Engineer: The target is a DUF3127 domain-containing protein: MEIKGRISWVGEIQETGKENRVSFEVTELEGTYPNSLVLDIYGNEKVENFFKFNMIEDEVSVEYNSRVFTTADGRKFNNLSSWKITK

The starting nanobody is: QVQLQESGGGLVMTGGSLRLSCAVSGRISNNYMMAWFRQAPGKEREFVSGMFLAFGSTYSADSVKDRFTISRDKTKNTVYLQMNSLKPEDTAVYYCAAVDLSSGLRVGAVRAVDYWGQGTQVTVSS

This is the structural model for those sequences.
């Protein structure tokens, strides 16, 4: 799956046991109410590369996978994992 | 607020070594990268080496990556730059810097720096 837009927000680094994660938002450039997604990056090297090469307001194409995360109490969340960011 | 104070600069011969220190006062969260930048006379300030505090991993500019090493002593709240095999081209004012990663700015850029030290002069003579 792919979203094209600007990086509109960058979250704080979160620890998930053995690896780190960061979230970022991409907002599409067109429309009165542009679509947006929050996407996650997992892994220390990928997180480092994100900060080295990207910043807020960069126009990007992001390829991602979607998986459902289910909590211990049975709630379900869409987890969108970024695997490729291009400009 | 965060204050950064560099020390350890000076005059050294080509091929020599020097260790810079950056004393950090105040609290710095794991959402920061600690870094060293340098500015040679007549040049723009450039990235030298950085450490992601959350990961402990480091990276350095290509021109120095086999000669310079950034490290941290958490107990002293101090960041170091070990400079080996120094060359005249390394002559510059060296600045300690703190980058808030949640700002969303690119970490190797001068604009990404939230806090600067005052700088310490390193001079490498022939």
């Amino acid at each position: 799956m792919e979203i094209k837009g600007r990086i509109s927000w960058v979250g704080e680094i979160q620890e998930t046991g053995k690896e780190n994660r960061v979230s970022f938002e991409v907002t599409e450039l067109e429309g009165t109410y542009p679509n947006s997604l929050v996407l996650d990056i997992y892994g220390n090297e990928k997180v480092e590369n994100f900060f080295k090469f990207n910043m807020i307001e960069d126009e990007v194409s992001v390829e991602y996978n979607s998986r459902v995360f289910t909590t211990a109490d049975g709630r379900k969340f869409n987890n969108l994992s970024s695997w490729k960011i291009t400009k | 607020q965060v204050q950064l104070q560099e020390s350890g600069g000076g005059l050294v011969m080509t091929g020599g070594s020097l260790r810079l220190s950056c004393a950090v006062s105040g609290r710095i969260s794991n959402n920061y990268m600690m870094a060293w930048f340098r500015q040679a006379p007549g040049k723009e300030r450039e990235f030298v080496s950085g450490m992601f505090l959350a990961f402990g991993s480091t990276y350095s500019a290509d021109s120095v990556k086999d000669r310079f090493t950034i490290s941290r002593d958490k107990t002293k709240n101090t960041v170091y730059l070990q400079m080996n095999s120094l060359k005249p081209e390394d002559t510059a004012v060296y600045y300690c810097a703190a980058v808030d990663l949640s700002s969303g700015l690119r970490v190797g850029a001068v604009r990404a720096v939230d806090y600067w030290g005052q700088g310490t002069q390193v001079t490498v003579s022939s």

How does it sit?

Analyst: The structures are modeled, so every binding effect is a prediction rather than a measurement. Numbering is sequential along each chain, without an antibody scheme.

In CDR1, Asn31 hydrogen-bonds to target Glu12 and the Ile13 backbone. CDR2 covers the target's helical residues: Phe52 lies against Glu48 and Phe51, Ser57 hydrogen-bonds to Glu48, and Tyr59 meets Lys52. In CDR3, Gly104 and Val107 pair backbones with target Ile56 and Phe51 respectively, while Arg106 forms a salt bridge with target Asp58.

Engineer: What is the expected effect of L101R+S103R+G104L in CDR3?

Analyst: It is expected to diminish binding. In the parent sequence, Leu101 rests on target Phe51, while Ser103 grazes target Ile56 and Gly104 bonds to its backbone. The variant cannot be placed reliably, so a poor fit for the added charge and bulk is only an inference.

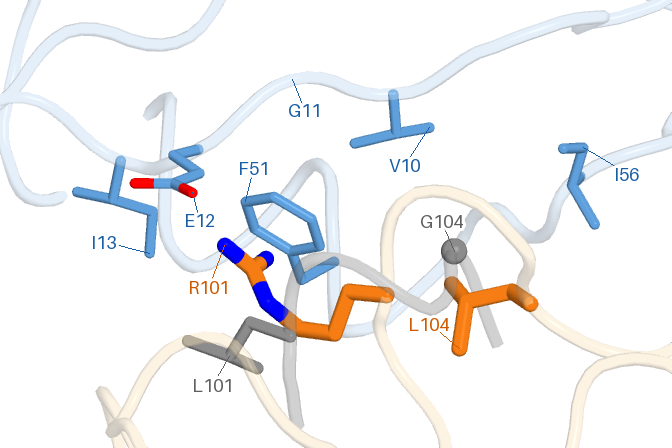
L101R and G104L near target Phe51 and Ile56, with old side chains gray, new ones orange and target residues blue. Each close-up shows one of several predicted models, with close polar atoms joined by dashes; a bond that most other predictions lack is treated as absent in the text.

Engineer: How's binding affected by F55S+Y59T+G104R?

Analyst: Very negatively, in the prediction. CDR2 gives up Phe55, which covers target Ile13, Asn20, Asn44, Val47 and Glu48, and the tyrosine against target Lys52. No dependable pose emerges. Small polar replacements may leave that surface uncovered, though arginine in CDR3 could also contribute.

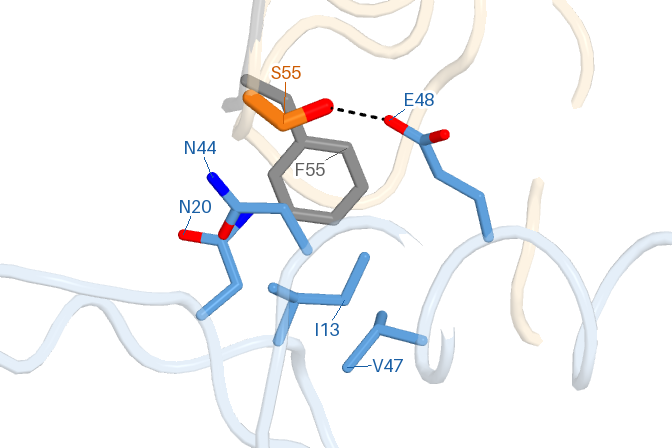
F55S among target Ile13, Asn20, Asn44, Val47 and Glu48.

Engineer: Tell me whether N31E+F52R+G104I affects binding.

Analyst: It seems to: predicted binding weakens sharply, leaving the pose uncertain. Glu31 would put a negative charge where asparagine bonds to target Glu12, and Arg52 would remove an aromatic partner of target Phe51. Neither can be separated from the loss of Gly104.

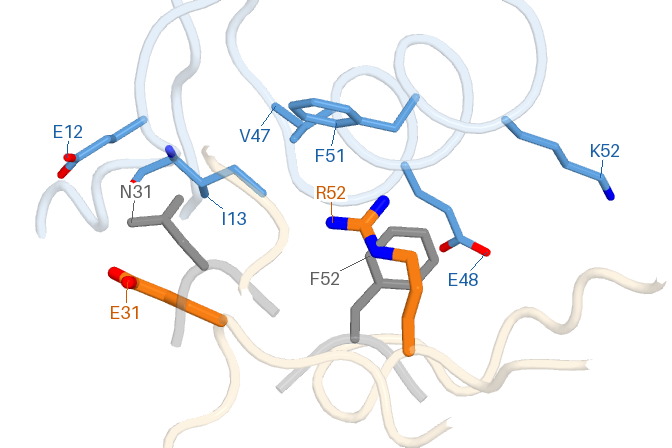
F52R and N31E near target Glu12, Ile13, Glu48 and Phe51.

Engineer: Does D100Y+S102A in CDR3 improve complementarity?

Analyst: Yes, modeled binding improves, and this becomes the parent sequence. Asp100 has no stable contact, whereas Tyr100 lies against target Glu12 and hydrogen-bonds to it. Ala102 keeps serine's contact with that glutamate, and binder Phe52 gains target Lys52. Exchanging an acid for a hydrogen-bond donor plausibly helps here, although the replacements come together.

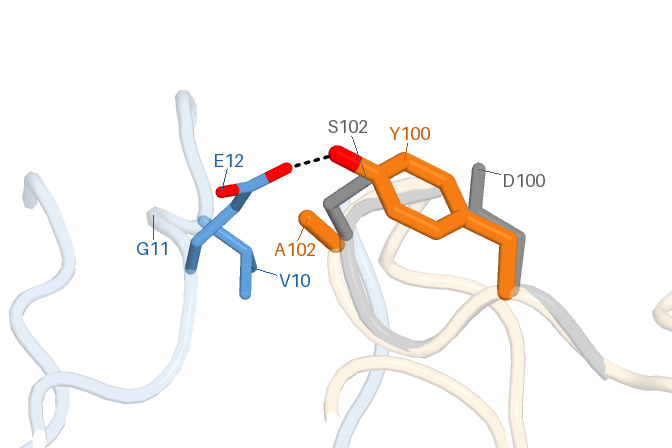
S102A and D100Y beside target Val10, Gly11 and Glu12.

Engineer: Is the F55M variant worse at binding than the parent sequence?

Analyst: No, it's predicted to be better, and it is kept. This CDR2 methionine retains target Asn20, Asn44, Val47 and Glu48 and reaches Ile13, which phenylalanine no longer touches in the parent sequence. A flexible chain may fit this patch better, even though binder Asn30 loses a hydrogen bond to target Glu15.

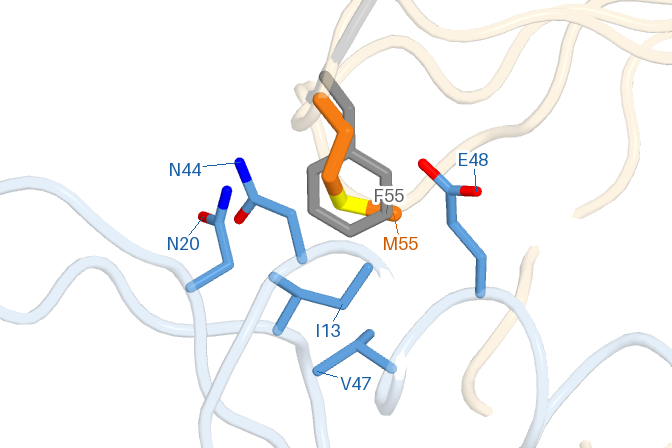
F55M among target Ile13, Asn20, Asn44, Val47 and Glu48.

Engineer: What should I expect from F52I+L101Y+G104A?

Analyst: Much weaker predicted binding, with no trustworthy pose. Binder Phe52 and Leu101 both press on target Phe51, so removing one ring and adding another may spoil their shared fit. Alanine also adds a methyl group where Gly104 meets the target backbone.

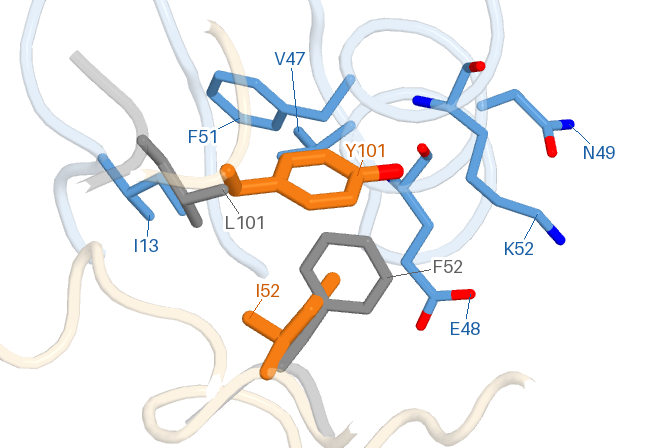
L101Y and F52I laid onto the parent sequence's pose, near target Glu48, Phe51 and Lys52.

Engineer: How does binding respond to Y32W+L105G+A109E?

Analyst: Positively, by prediction, and all three carry forward. Position 32 in CDR1 makes no lasting contact either way. In CDR3, Leu105 only brushes target Met55, while Gly105 brushes target Phe51, Asn54 and Met55, and Glu109 newly grazes that methionine.

Nearby, Arg106 regains packing on target Lys52 and Phe53, and Val107 recovers its backbone bond, though binder Met55 loses target Val47. Glycine may let the loop settle, but its effect isn't isolated.

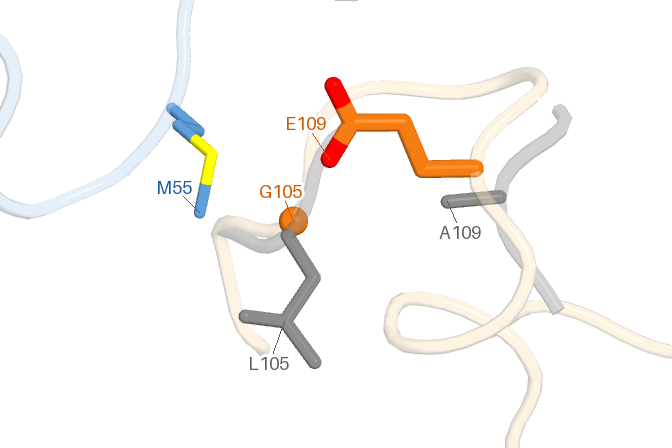
L105G and A109E beside target Met55.

Engineer: Does S29D+M33F+G56D affect how the nanobody binds?

Analyst: It appears to: computed binding improves, making this the parent sequence. Positions 29 and 33 in CDR1 and 56 in CDR2 have no persistent target contact before or after, so the contacts don't explain the gain.

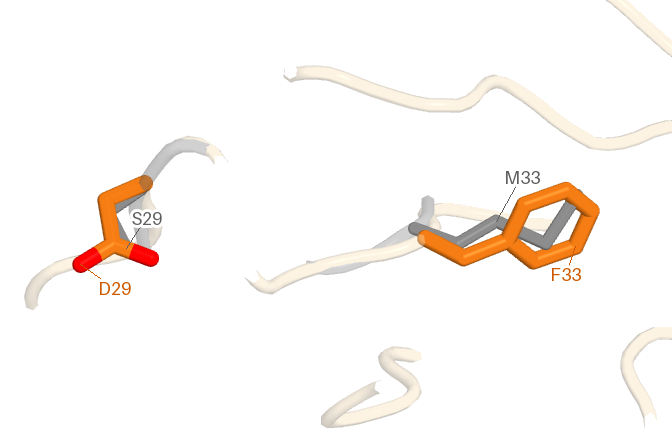
S29D and M33F, with no target residue close enough to draw.

Engineer: Does Y100N+L101I+G104Q make a better-matched interface?

Analyst: No, predicted binding worsens greatly. Ile101 keeps target Phe51 and adds Ile13, but Asn100 loses tyrosine's hold on target Glu12, and Gln104 loses the backbone bond to target Ile56. Binder Ala102 also leaves Glu12, and Arg106 loses its bond to the target Phe53 backbone. Extra packing apparently cannot compensate.

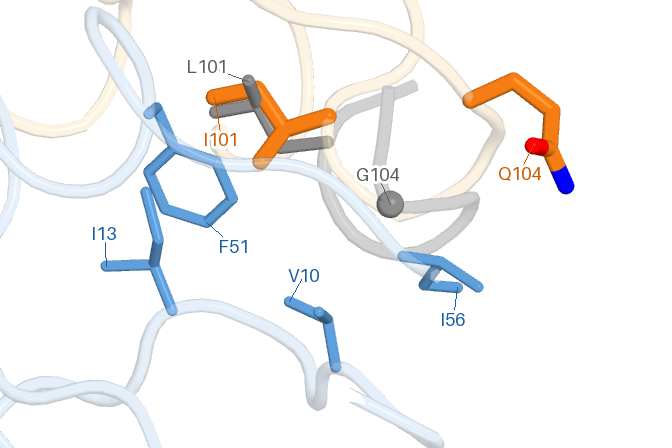
L101I and G104Q near target Val10, Ile13, Phe51 and Ile56.

Engineer: Is F52N+S57R+R106K a weaker binder than the parent sequence?

Analyst: Yes, far weaker in the prediction, and its placement is unresolved. CDR2 loses the ring against target Glu48, Phe51 and Lys52, plus the serine bonded to Glu48. In CDR3, lysine keeps the charge but may not reproduce arginine's simultaneous bonds to target Asp58 and the Phe53 backbone.

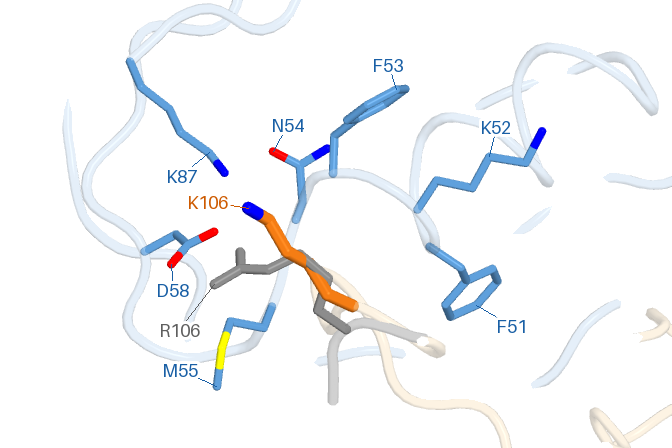
R106K laid onto the parent sequence's pose, near target Phe53, Met55, Asp58 and Lys87.

Engineer: What is S57D+G104D expected to do?

Analyst: It is expected to diminish binding greatly. Without a reliable pose, I can only infer that Asp57 repels target Glu48, serine's former partner, and that Asp104 brings charge and bulk to the close backbone pairing with target Ile56.

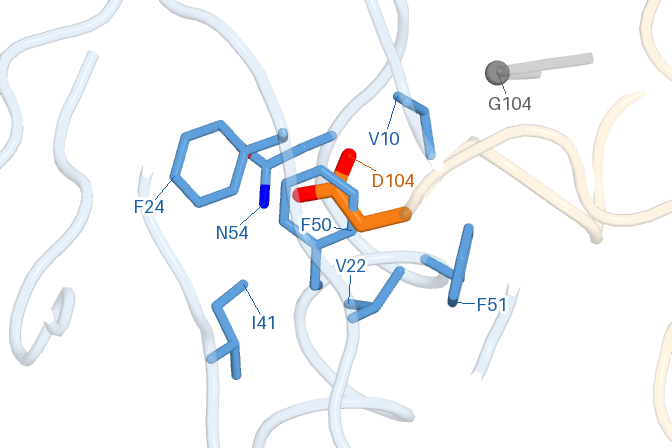
G104D laid onto the parent sequence's pose, near target Val10, Phe50, Phe51 and Asn54.

Engineer: How's binding affected by Y100F+L101F+S103T?

Analyst: Very negatively, as modeled. Phe100 lacks tyrosine's hydroxyl, loses the hydrogen bond and only skims target Glu12. Phe101 keeps target Phe51 and adds Ile13, while Thr103 grazes target Ile56 as serine does. Binder Phe52 and Ala102 lose target Phe51 and Glu12 respectively. The hydroxyl may matter, but so may crowding by the new ring at 101.

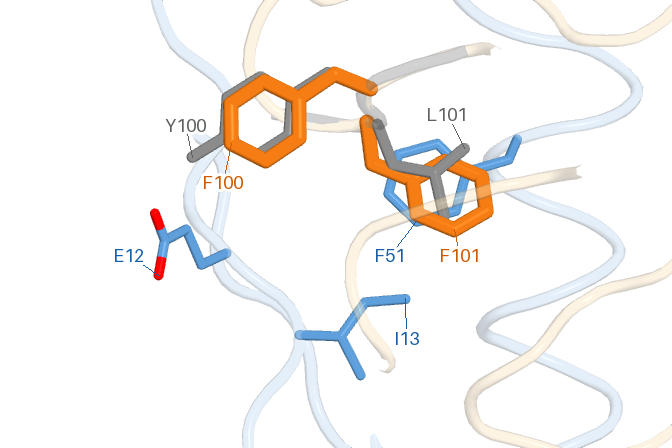
L101F and Y100F beside target Glu12, Ile13 and Phe51.

Engineer: Tell me whether S57D+G104T+R111K changes binding.

Analyst: It seems to: computed binding falls steeply, and no convincing pose remains. In the parent sequence, Ser57 and Gly104 bond to target Glu48 and Ile56, and CDR3's Arg111 rests on target Met55. Charge repulsion at 57 and branching at 104 are possible causes.

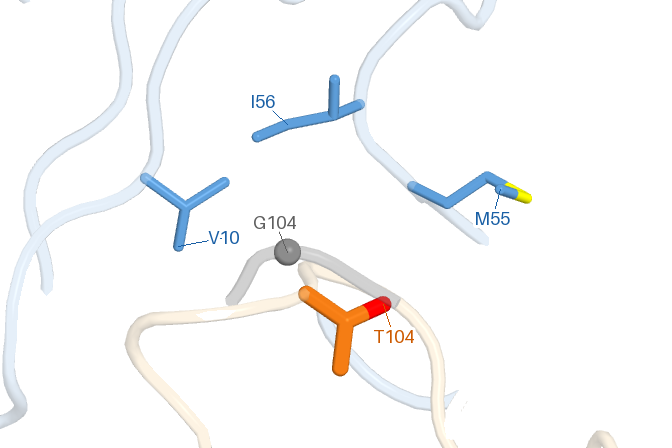
G104T laid onto the parent sequence's pose, near target Val10, Met55 and Ile56.

Engineer: Does Y59E+S103N+G104T improve the fit?

Analyst: No, modeled binding worsens. Glu59 keeps tyrosine's packing on target Lys52 and adds a salt bridge, but sits near the like-charged target Glu48. Asn103 loses its light touch on target Ile56, and Thr104 loses the backbone bond there. Tyr100's packing and Arg106's bond to target Phe53 also go, so the losses seem to outweigh the bridge.

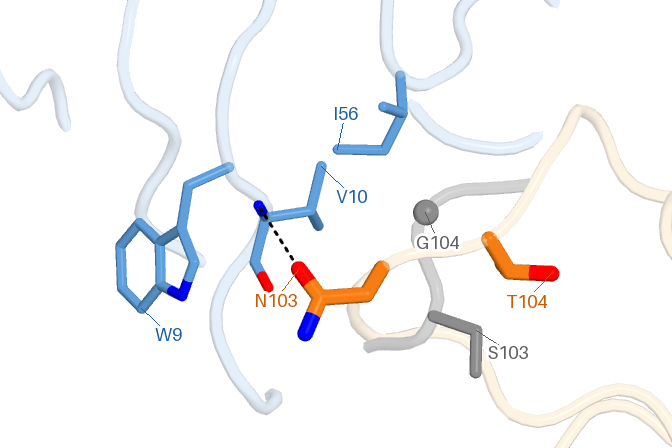
G104T and S103N near target Trp9, Val10 and Ile56.

Engineer: Is S103D+V107T+R111G in CDR3 worse than the parent sequence?

Analyst: Yes, it's predicted to be far worse. Asp103 still grazes target Ile56. The more polar Thr107 keeps valine's contacts with target Phe51 but loses Lys52, and Gly111 has no side chain to reach target Met55. Tyr100's packing and Arg106's bond to target Phe53 disappear too, suggesting a wider loosening of the loop.

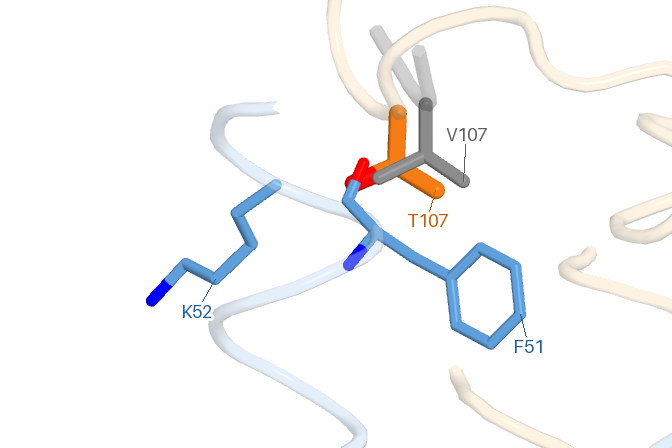
V107T beside target Phe51 and Lys52.

Engineer: What effect is expected from A54E+Y59D+R111K?

Analyst: A large drop in predicted binding, without a credible pose. In CDR2, Ala54 touches the hydrophobic target Ile13, where glutamate may fit poorly. Asp59 removes the ring against target Lys52 and could repel Glu48, while Lys111 may alter the contact with target Met55.

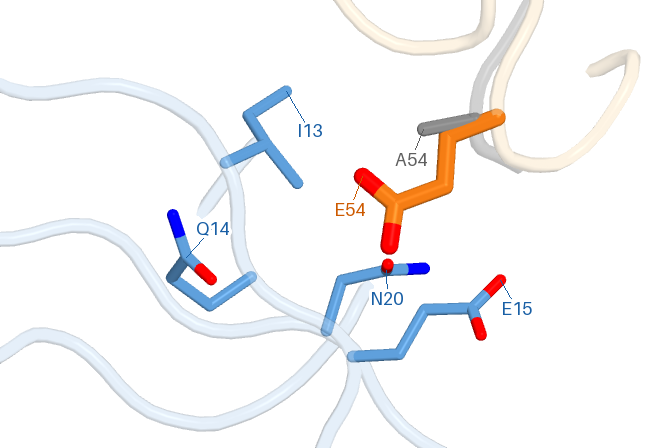
A54E laid onto the parent sequence's pose, near target Ile13, Gln14, Glu15 and Asn20.

Engineer: Which design comes out best overall?

Analyst: The one carrying S29D+Y32W+M33F+F55M+G56D+D100Y+S102A+L105G+A109E: QVQLQESGGGLVMTGGSLRLSCAVSGRIDNNWFMAWFRQAPGKEREFVSGMFLAMDSTYSADSVKDRFTISRDKTKNTVYLQMNSLKPEDTAVYYCAAVYLASGGRVGEVRAVDYWGQGTQVTVSS

It is predicted to bind far better than the starting design, and its interface is modeled with confidence.

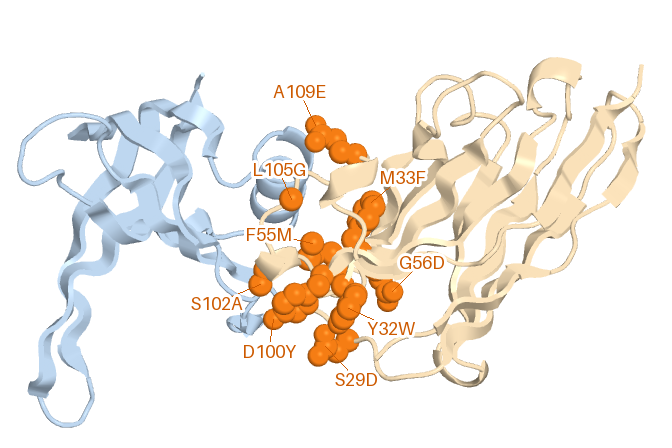
The final complex, with the target pale blue, the binder pale orange and side chains differing from the start as orange spheres.

Engineer: What does this target want from a binder?

Analyst: Around target Glu12 and Ile13, the predictions favor neutral hydrogen-bond partners, Asn31 and Tyr100, with small alanines at 54 and 102. Along the target's helical face, they favor aromatic or hydrophobic packing from binder Phe52, Met55, Tyr59, Leu101 and Val107, with Ser57 bonding to target Glu48. In CDR3, they favor Gly104 and Val107 for backbone pairing, Arg106 against target Phe53 and Asp58, and Arg111 on target Met55.

They disfavor acids at binder positions 31, 54, 57 and 59, and disturbing the packing around target Phe51. Every variant replacing Gly104 also fares worse. Only F55M is assessed alone, so the other preferences are inferred from contacts and combined replacements.